# Editing a minibinder against a bacterial carrier domain-containing protein

The target was a bacterial carrier domain-containing protein.

Target sequence: MQRRERIGALIAAAIAELNLQRGPGEQLAGGPETPLFAADGPLDSLGLVNLIADLEGRLEAEFGTWINLADEDLLAGGESPFRNAGALAAYIDGVL

Starting minibinder: SRARFEQHIAALERLAARVPREDGDADDMYRQVRELLSEARRHGPDDPDAEAEVERAKELIREFLRERPPRGSEVLLELLDAI

This is the structural model for those sequences.
Amino acid sequence: MQRRERIGALIAAAIAELNLQRGPGEQLAGGPETPLFAADGPLDSLGLVNLIADLEGRLEAEFGTWINLADEDLLAGGESPFRNAGALAAYIDGVL
Amino acid sequence: SRARFEQHIAALERLAARVPREDGDADDMYRQVRELLSEARRHGPDDPDAEAEVERAKELIREFLRERPPRGSEVLLELLDAI
């Protein structure tokens, strides 16, 4: 399995974990186009903090590397890697 | 709601855990936060004591970050203030 596909699977698993605490009308699909933390996206700051923490743990377990996803440069303006799951996977793949 | 309450507690625990604990005072702060949030869970989201415990935990984290700002404390403060 290619590395980006492995990263996407970990993001989908983190989204599934978030879904355990979301209502039926608020379930996130988990594929690459799934919106995450964006101006009109489904996650607020609580959701973002919890997603980051869960995903960092999954990435370390899978790849043996700690990636800080709560970095000021990531959260700054511009094209955010947190806008959707595909963008996040691409970012992580680029920094591994 | 109960789900939202649990999300809030989890987020505060995770933010507190990101504070470097090389200093015994940081470890004491983390322990106090964990105790407050454990009590908040026991009281439940409808108990005013739970709200007070959550707010006190948030203040402990904020006070520590302002008094002893580690590297990256600004992003932690921004996240803390957002939740």

All structures and binding outcomes described here were computed predictions, not assay measurements.

## Candidate 1

For A11Q, predicted binding was much lower. In the binder's first helix, Ala11 had rested against target Val49 and made a backbone hydrogen bond with Asn50. Glutamine left no reliable bound arrangement, suggesting that this spot could not accommodate a long polar side chain.

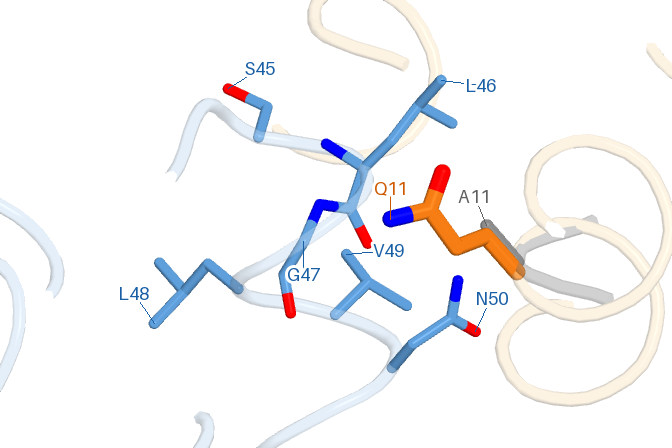
A11Q laid onto the earlier pose near target Leu46, Val49 and Asn50, with the old side chain gray, the new one orange and target residues blue. In every panel, a dashed line is a polar contact in that particular model; the text goes by what most predictions agree on, which may be fewer bonds.

## Candidate 2

Together, R18Q, V75D and A82K greatly weakened the modelled interaction. No dependable pose emerged. Glutamine could not reproduce binder Arg18's salt bridge to target Glu56, and aspartate put a negative charge where binder Val75 had met target Ala70 and Glu72. Either was a plausible cause; binder Ala82 had only grazed the target.

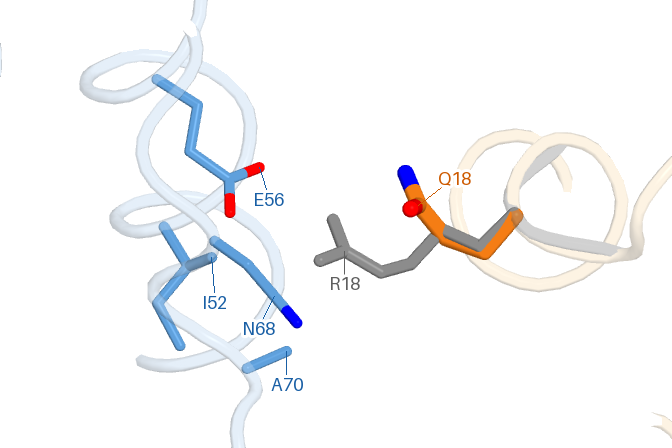
R18Q laid onto the earlier pose near target Glu56 and Asn68.

## Candidate 3

With A3N, R4Y and V75F, the starting design remained the far better predicted binder. Binder Tyr4 kept arginine's contact with target Leu46 but lost its salt bridge to Asp44. Binder Phe75 reached target Leu75 and Phe82, while Asn3 hardly engaged. The lost charge pair may have mattered, but no edit was isolated.

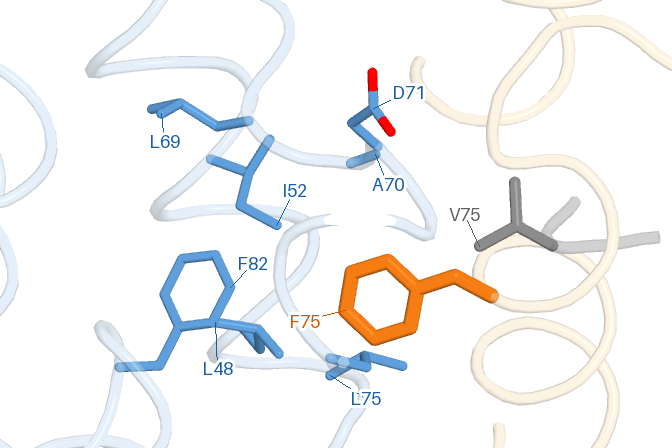
V75F near target Ala70, Leu75 and Phe82.

## Candidate 4

L15I brought a loss in predicted affinity. Both side chains lay against target Val49, and binder Leu76 even gained a contact with target Ala70, so the contacts did not explain the drop. Isoleucine's branch near the backbone may have suited the first helix less well.

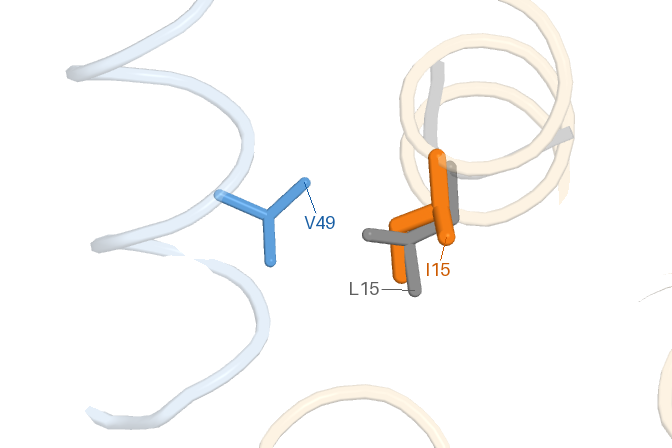
L15I beside target Val49.

## Candidate 5

The A11S variant was expected to bind far more weakly than the best design so far. Serine added only a hydroxyl, yet no trustworthy pose remained. As with glutamine, the likely trouble was extra bulk or polarity against the target's hydrophobic Val49.

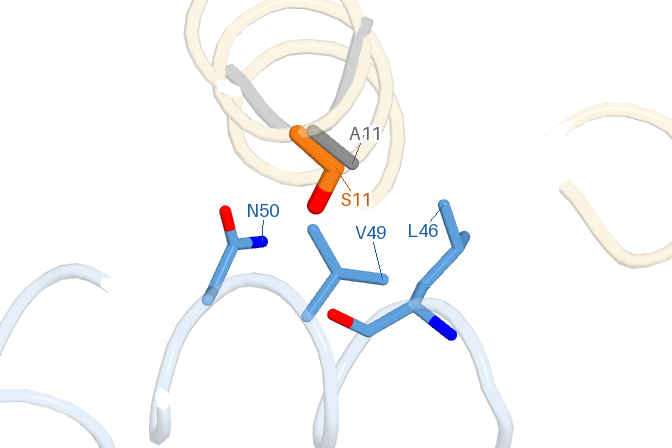
A11S laid onto the earlier pose near target Leu46, Val49 and Asn50.

## Candidate 6

R4Y, A11T and I83N made a much worse predicted binder, with no convincing placement on the target. The edits removed binder Arg4's charge, put another polar group at position 11, and replaced the terminal Ile83, which had covered target Ser45 and Leu46. Threonine's effect was not isolated, but it fitted the earlier pattern at position 11.

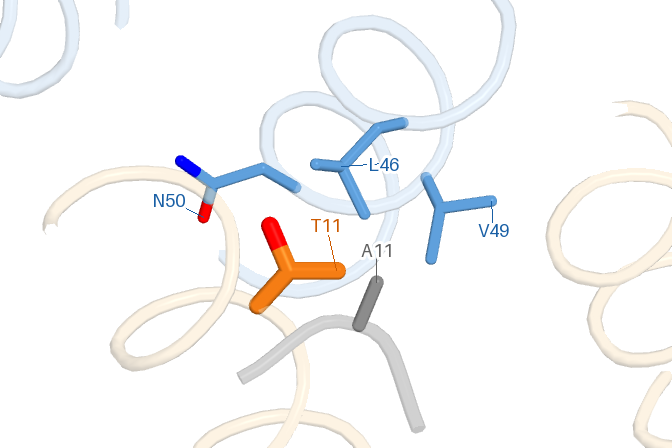
A11T near target Leu46, Val49 and Asn50.

## Candidate 7

For E6D, R18K and A82V, computed binding was far lower, and the pose was uncertain. Binder positions 6 and 82 had been marginal, which cast suspicion on R18K. Lysine kept the charge but lacked the guanidinium group suited to engaging both target Glu56 and Asn68.

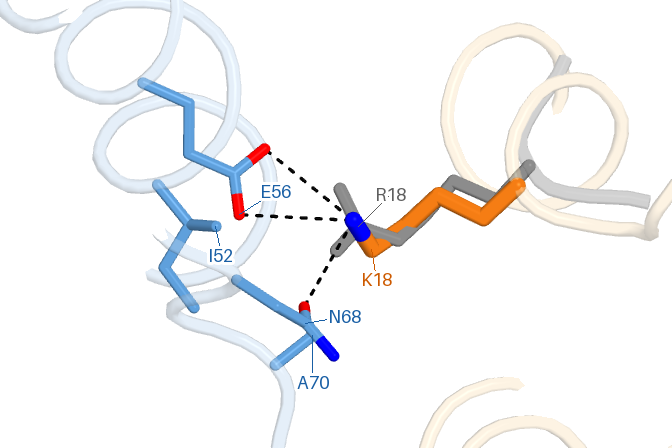
R18K near target Glu56 and Asn68.

## Candidate 8

R14N strengthened the predicted interaction and gave a new best design so far. Like arginine, asparagine in the first helix hydrogen-bonded to target Asn50 and lay against Ala53. The unchanged contacts left the gain unexplained, though a shorter side chain may have paid less for being held still.

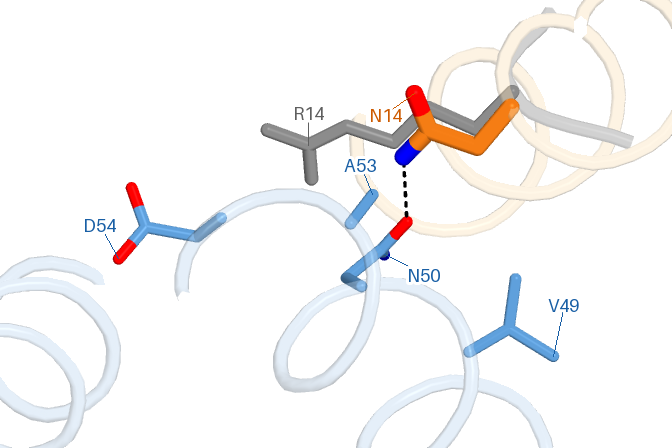
R14N near target Asn50 and Ala53.

## Candidate 9

With L76F, the best design so far remained much the stronger binder in the prediction. Leu76, in the binder's fourth helix, had no consistent target contact, whereas phenylalanine touched target Ala70. The added contact did not account for the loss; the ring may have disturbed the helix's seating.

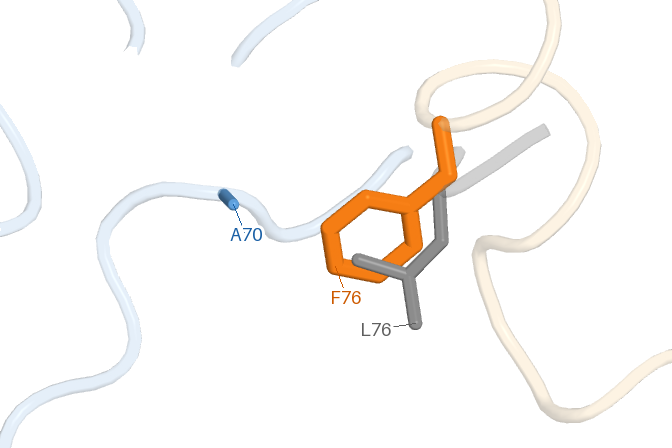
L76F beside target Ala70.

## Candidate 10

Q7A, A10Q and E74R produced a gain in predicted affinity, and all were carried forward with R14N. Binder Ala7 retained the backbone hydrogen bond with target Asn50, and Gln10 lay against that residue, which alanine had only brushed. Binder Arg74 lightly touched the target's oppositely charged Glu72. The credit could not be divided.

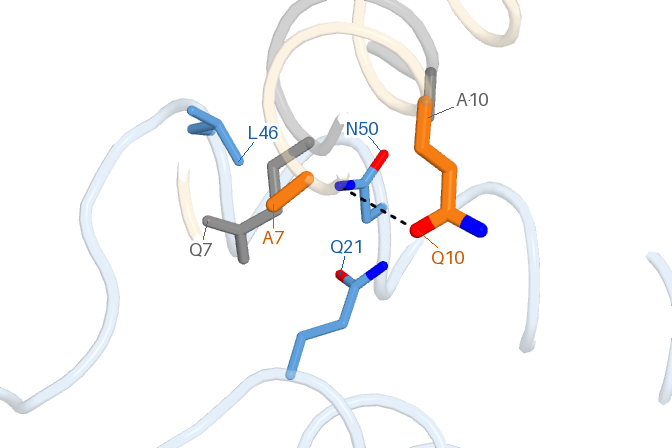
Q7A and A10Q near target Gln21, Leu46 and Asn50.

## Candidate 11

The variant with A7V, Q10K and R18L was expected to bind much more weakly than the best design so far. Binder Leu18 met target Ile52 and Ala53 but gave up the bonds to Glu56 and Asn68. Binder Val7 touched target Gln21 while losing the Asn50 hydrogen bond, and Lys10 scarcely engaged. Binder His8 and Ala11 also came away from target Leu46 and Val49, suggesting that the first helix had shifted.

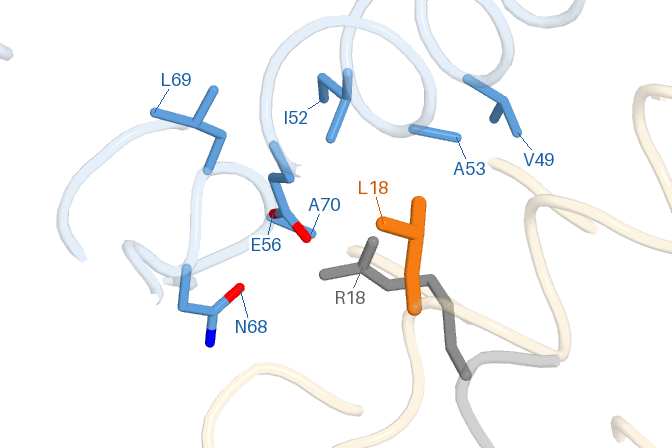
R18L near target Ile52, Ala53, Glu56 and Asn68.

## Candidate 12

A3L, I9L and V75E made essentially no change in predicted binding and were not kept. Binder Leu3 touched target Gln21 as alanine had, and position 9 stayed out of the interface. Binder Glu75 hydrogen-bonded to the backbone of target Glu72 but approached its negative charge, effects that may have cancelled.

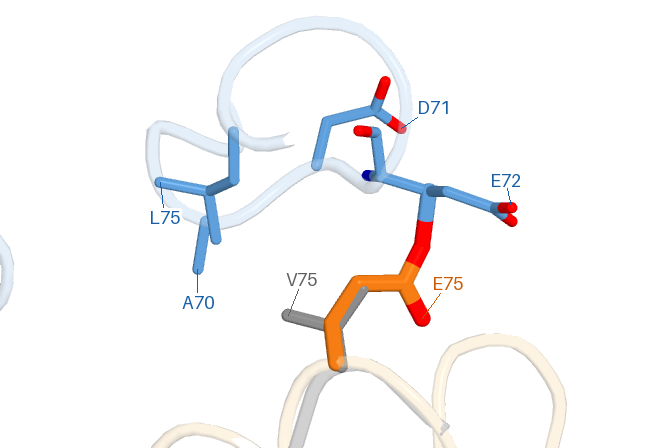
V75E near target Asp71, Glu72 and Leu75.

## Candidate 13

For A7Y, L79I and A82I, modelled binding was much lower. Binder Tyr7 spread across target Gln21, Leu46 and Gly47, hydrogen-bonding to the last one's backbone. Binder Ile79 added target Ser45 to its Val49 contact, and Ile82 stayed peripheral. Binder Ala11, however, lost target Val49, as it had in the candidate containing A7V. Bulk at position 7 may have displaced it.

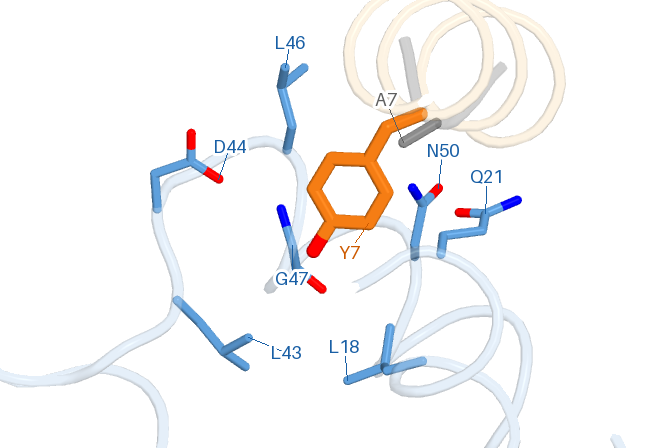
A7Y near target Gln21, Leu46, Gly47 and Asn50.

## Candidate 14

R71K left the predicted interaction about the same and was not adopted. Neither side chain at this binder loop position made a lasting target contact, so exchanging one positive charge for another probably altered little.

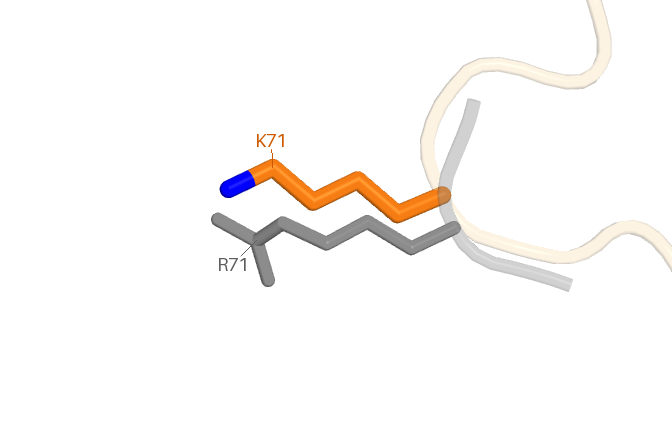
R71K, with no target residue close enough to be drawn.

## Candidate 15

With G72N, the best design so far was roughly matched in predicted binding, and it stayed in place. Glycine in this binder loop had made no stable contact. Asparagine hydrogen-bonded to the backbone of target Ala70 and touched Asp71 and Glu72, perhaps gaining only enough to offset the loss of glycine's flexibility.

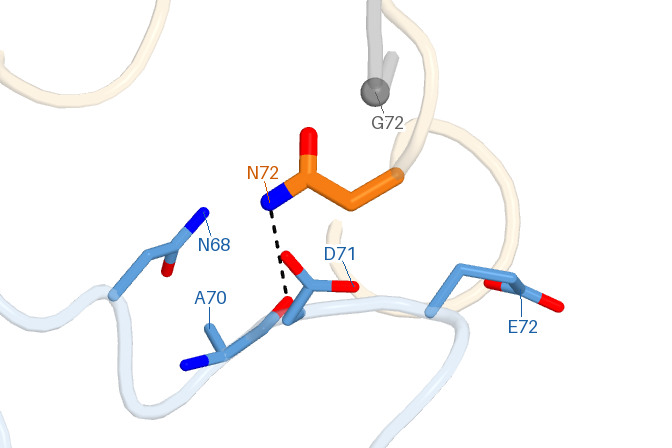
G72N near target Ala70, Asp71 and Glu72.

## Candidate 16

A3L, E6M and G72N yielded a gain in predicted affinity, and this candidate became the best design so far. Binder Leu3 lay against target Gln21, now joined by Ala7, and binder Asn72 again bonded to the target's Ala70 backbone. Met6, like the glutamate it replaced, only skimmed target Gln21. A3L and G72N had each appeared in neutral candidates, so E6M or the combination may have been responsible; the contacts did not settle which.

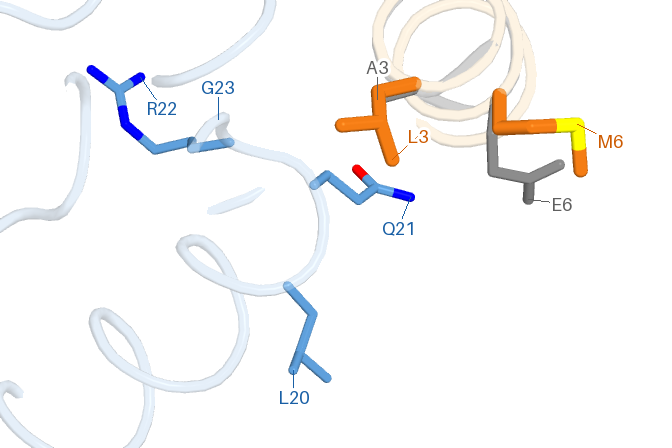
A3L and E6M near target Leu20, Gln21 and Arg22.

## Candidate 17

The variant with R18L, R71K and V75L was expected to bind far more weakly than the best design so far. Binder Leu18 again traded the bonds to target Glu56 and Asn68 for contact with Ile52 and Ala53. Binder Ala7, His8 and Gln10 lost interactions too, although Leu75 widened its reach to target Ala70 and Asp71. R71K had been neutral alone, and the recurring pattern pointed toward R18L.

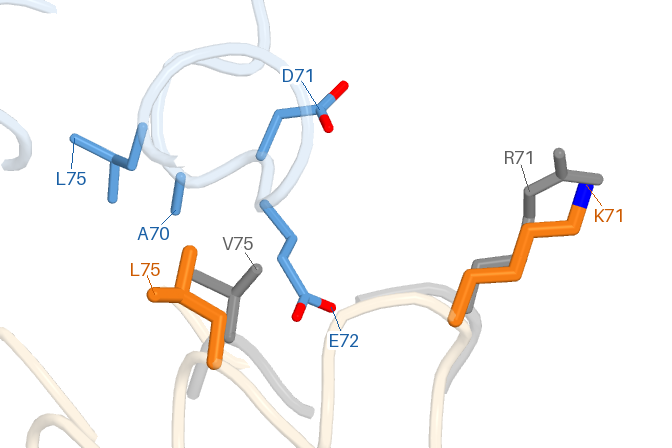
V75L and R71K, with target Ala70, Asp71, Glu72 and Leu75.

## Candidate 18

H8Q, D27R and V75L gave no real change in predicted binding and were not retained. Binder Gln8 loosened histidine's contact with target Leu46, and position 27 remained away from the target. Binder Leu75 again broadened its contacts, possibly compensating. Its tolerance here strengthened the inference that R18L had caused the previous loss.

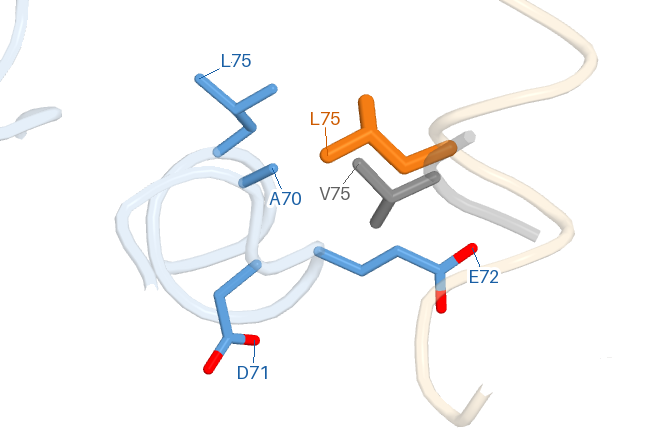
V75L near target Ala70, Asp71, Glu72 and Leu75.

## The final design and the target's preferences

Candidate 16 was the best overall, combining A3L, E6M, Q7A, A10Q, R14N, G72N and E74R. It had a confidently modelled interface and was predicted to bind far better than the starting design.

Final sequence: SRLRFMAHIQALENLAARVPREDGDADDMYRQVRELLSEARRHGPDDPDAEAEVERAKELIREFLRERPPRNSRVLLELLDAI

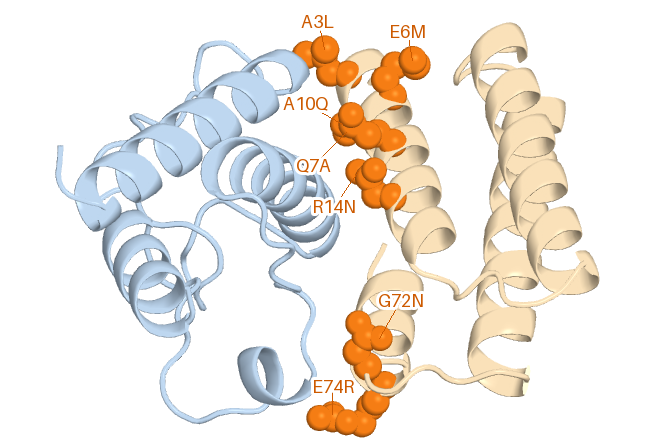
The final complex, with the target pale blue, the binder pale orange and side chains that differ from the start shown as orange spheres.

The predictions favored a first helix seated closely against target Leu46, Val49 and Asn50. On the binder, that meant alanine at 11, leucine rather than isoleucine at 15, and probably a small residue at 7. Asparagine at 14 and glutamine at 10 supplied neutral polar partners for target Asn50, with only the former's benefit isolated.

Two binder arginines flanked this patch: Arg4 paired with target Asp44, and Arg18 with Glu56 and Asn68. Every candidate replacing either fared much worse, though always with other edits present. Binder Leu79 and Ile83 added hydrophobic cover over target Val49 and Leu46, while positions 71, 72 and 75 accepted some substitutions.

The predictions argued against larger or polar residues at binder position 11, phenylalanine at 76, and surrendering either salt bridge. Extra contacts were of little use when the first helix lost its existing ones.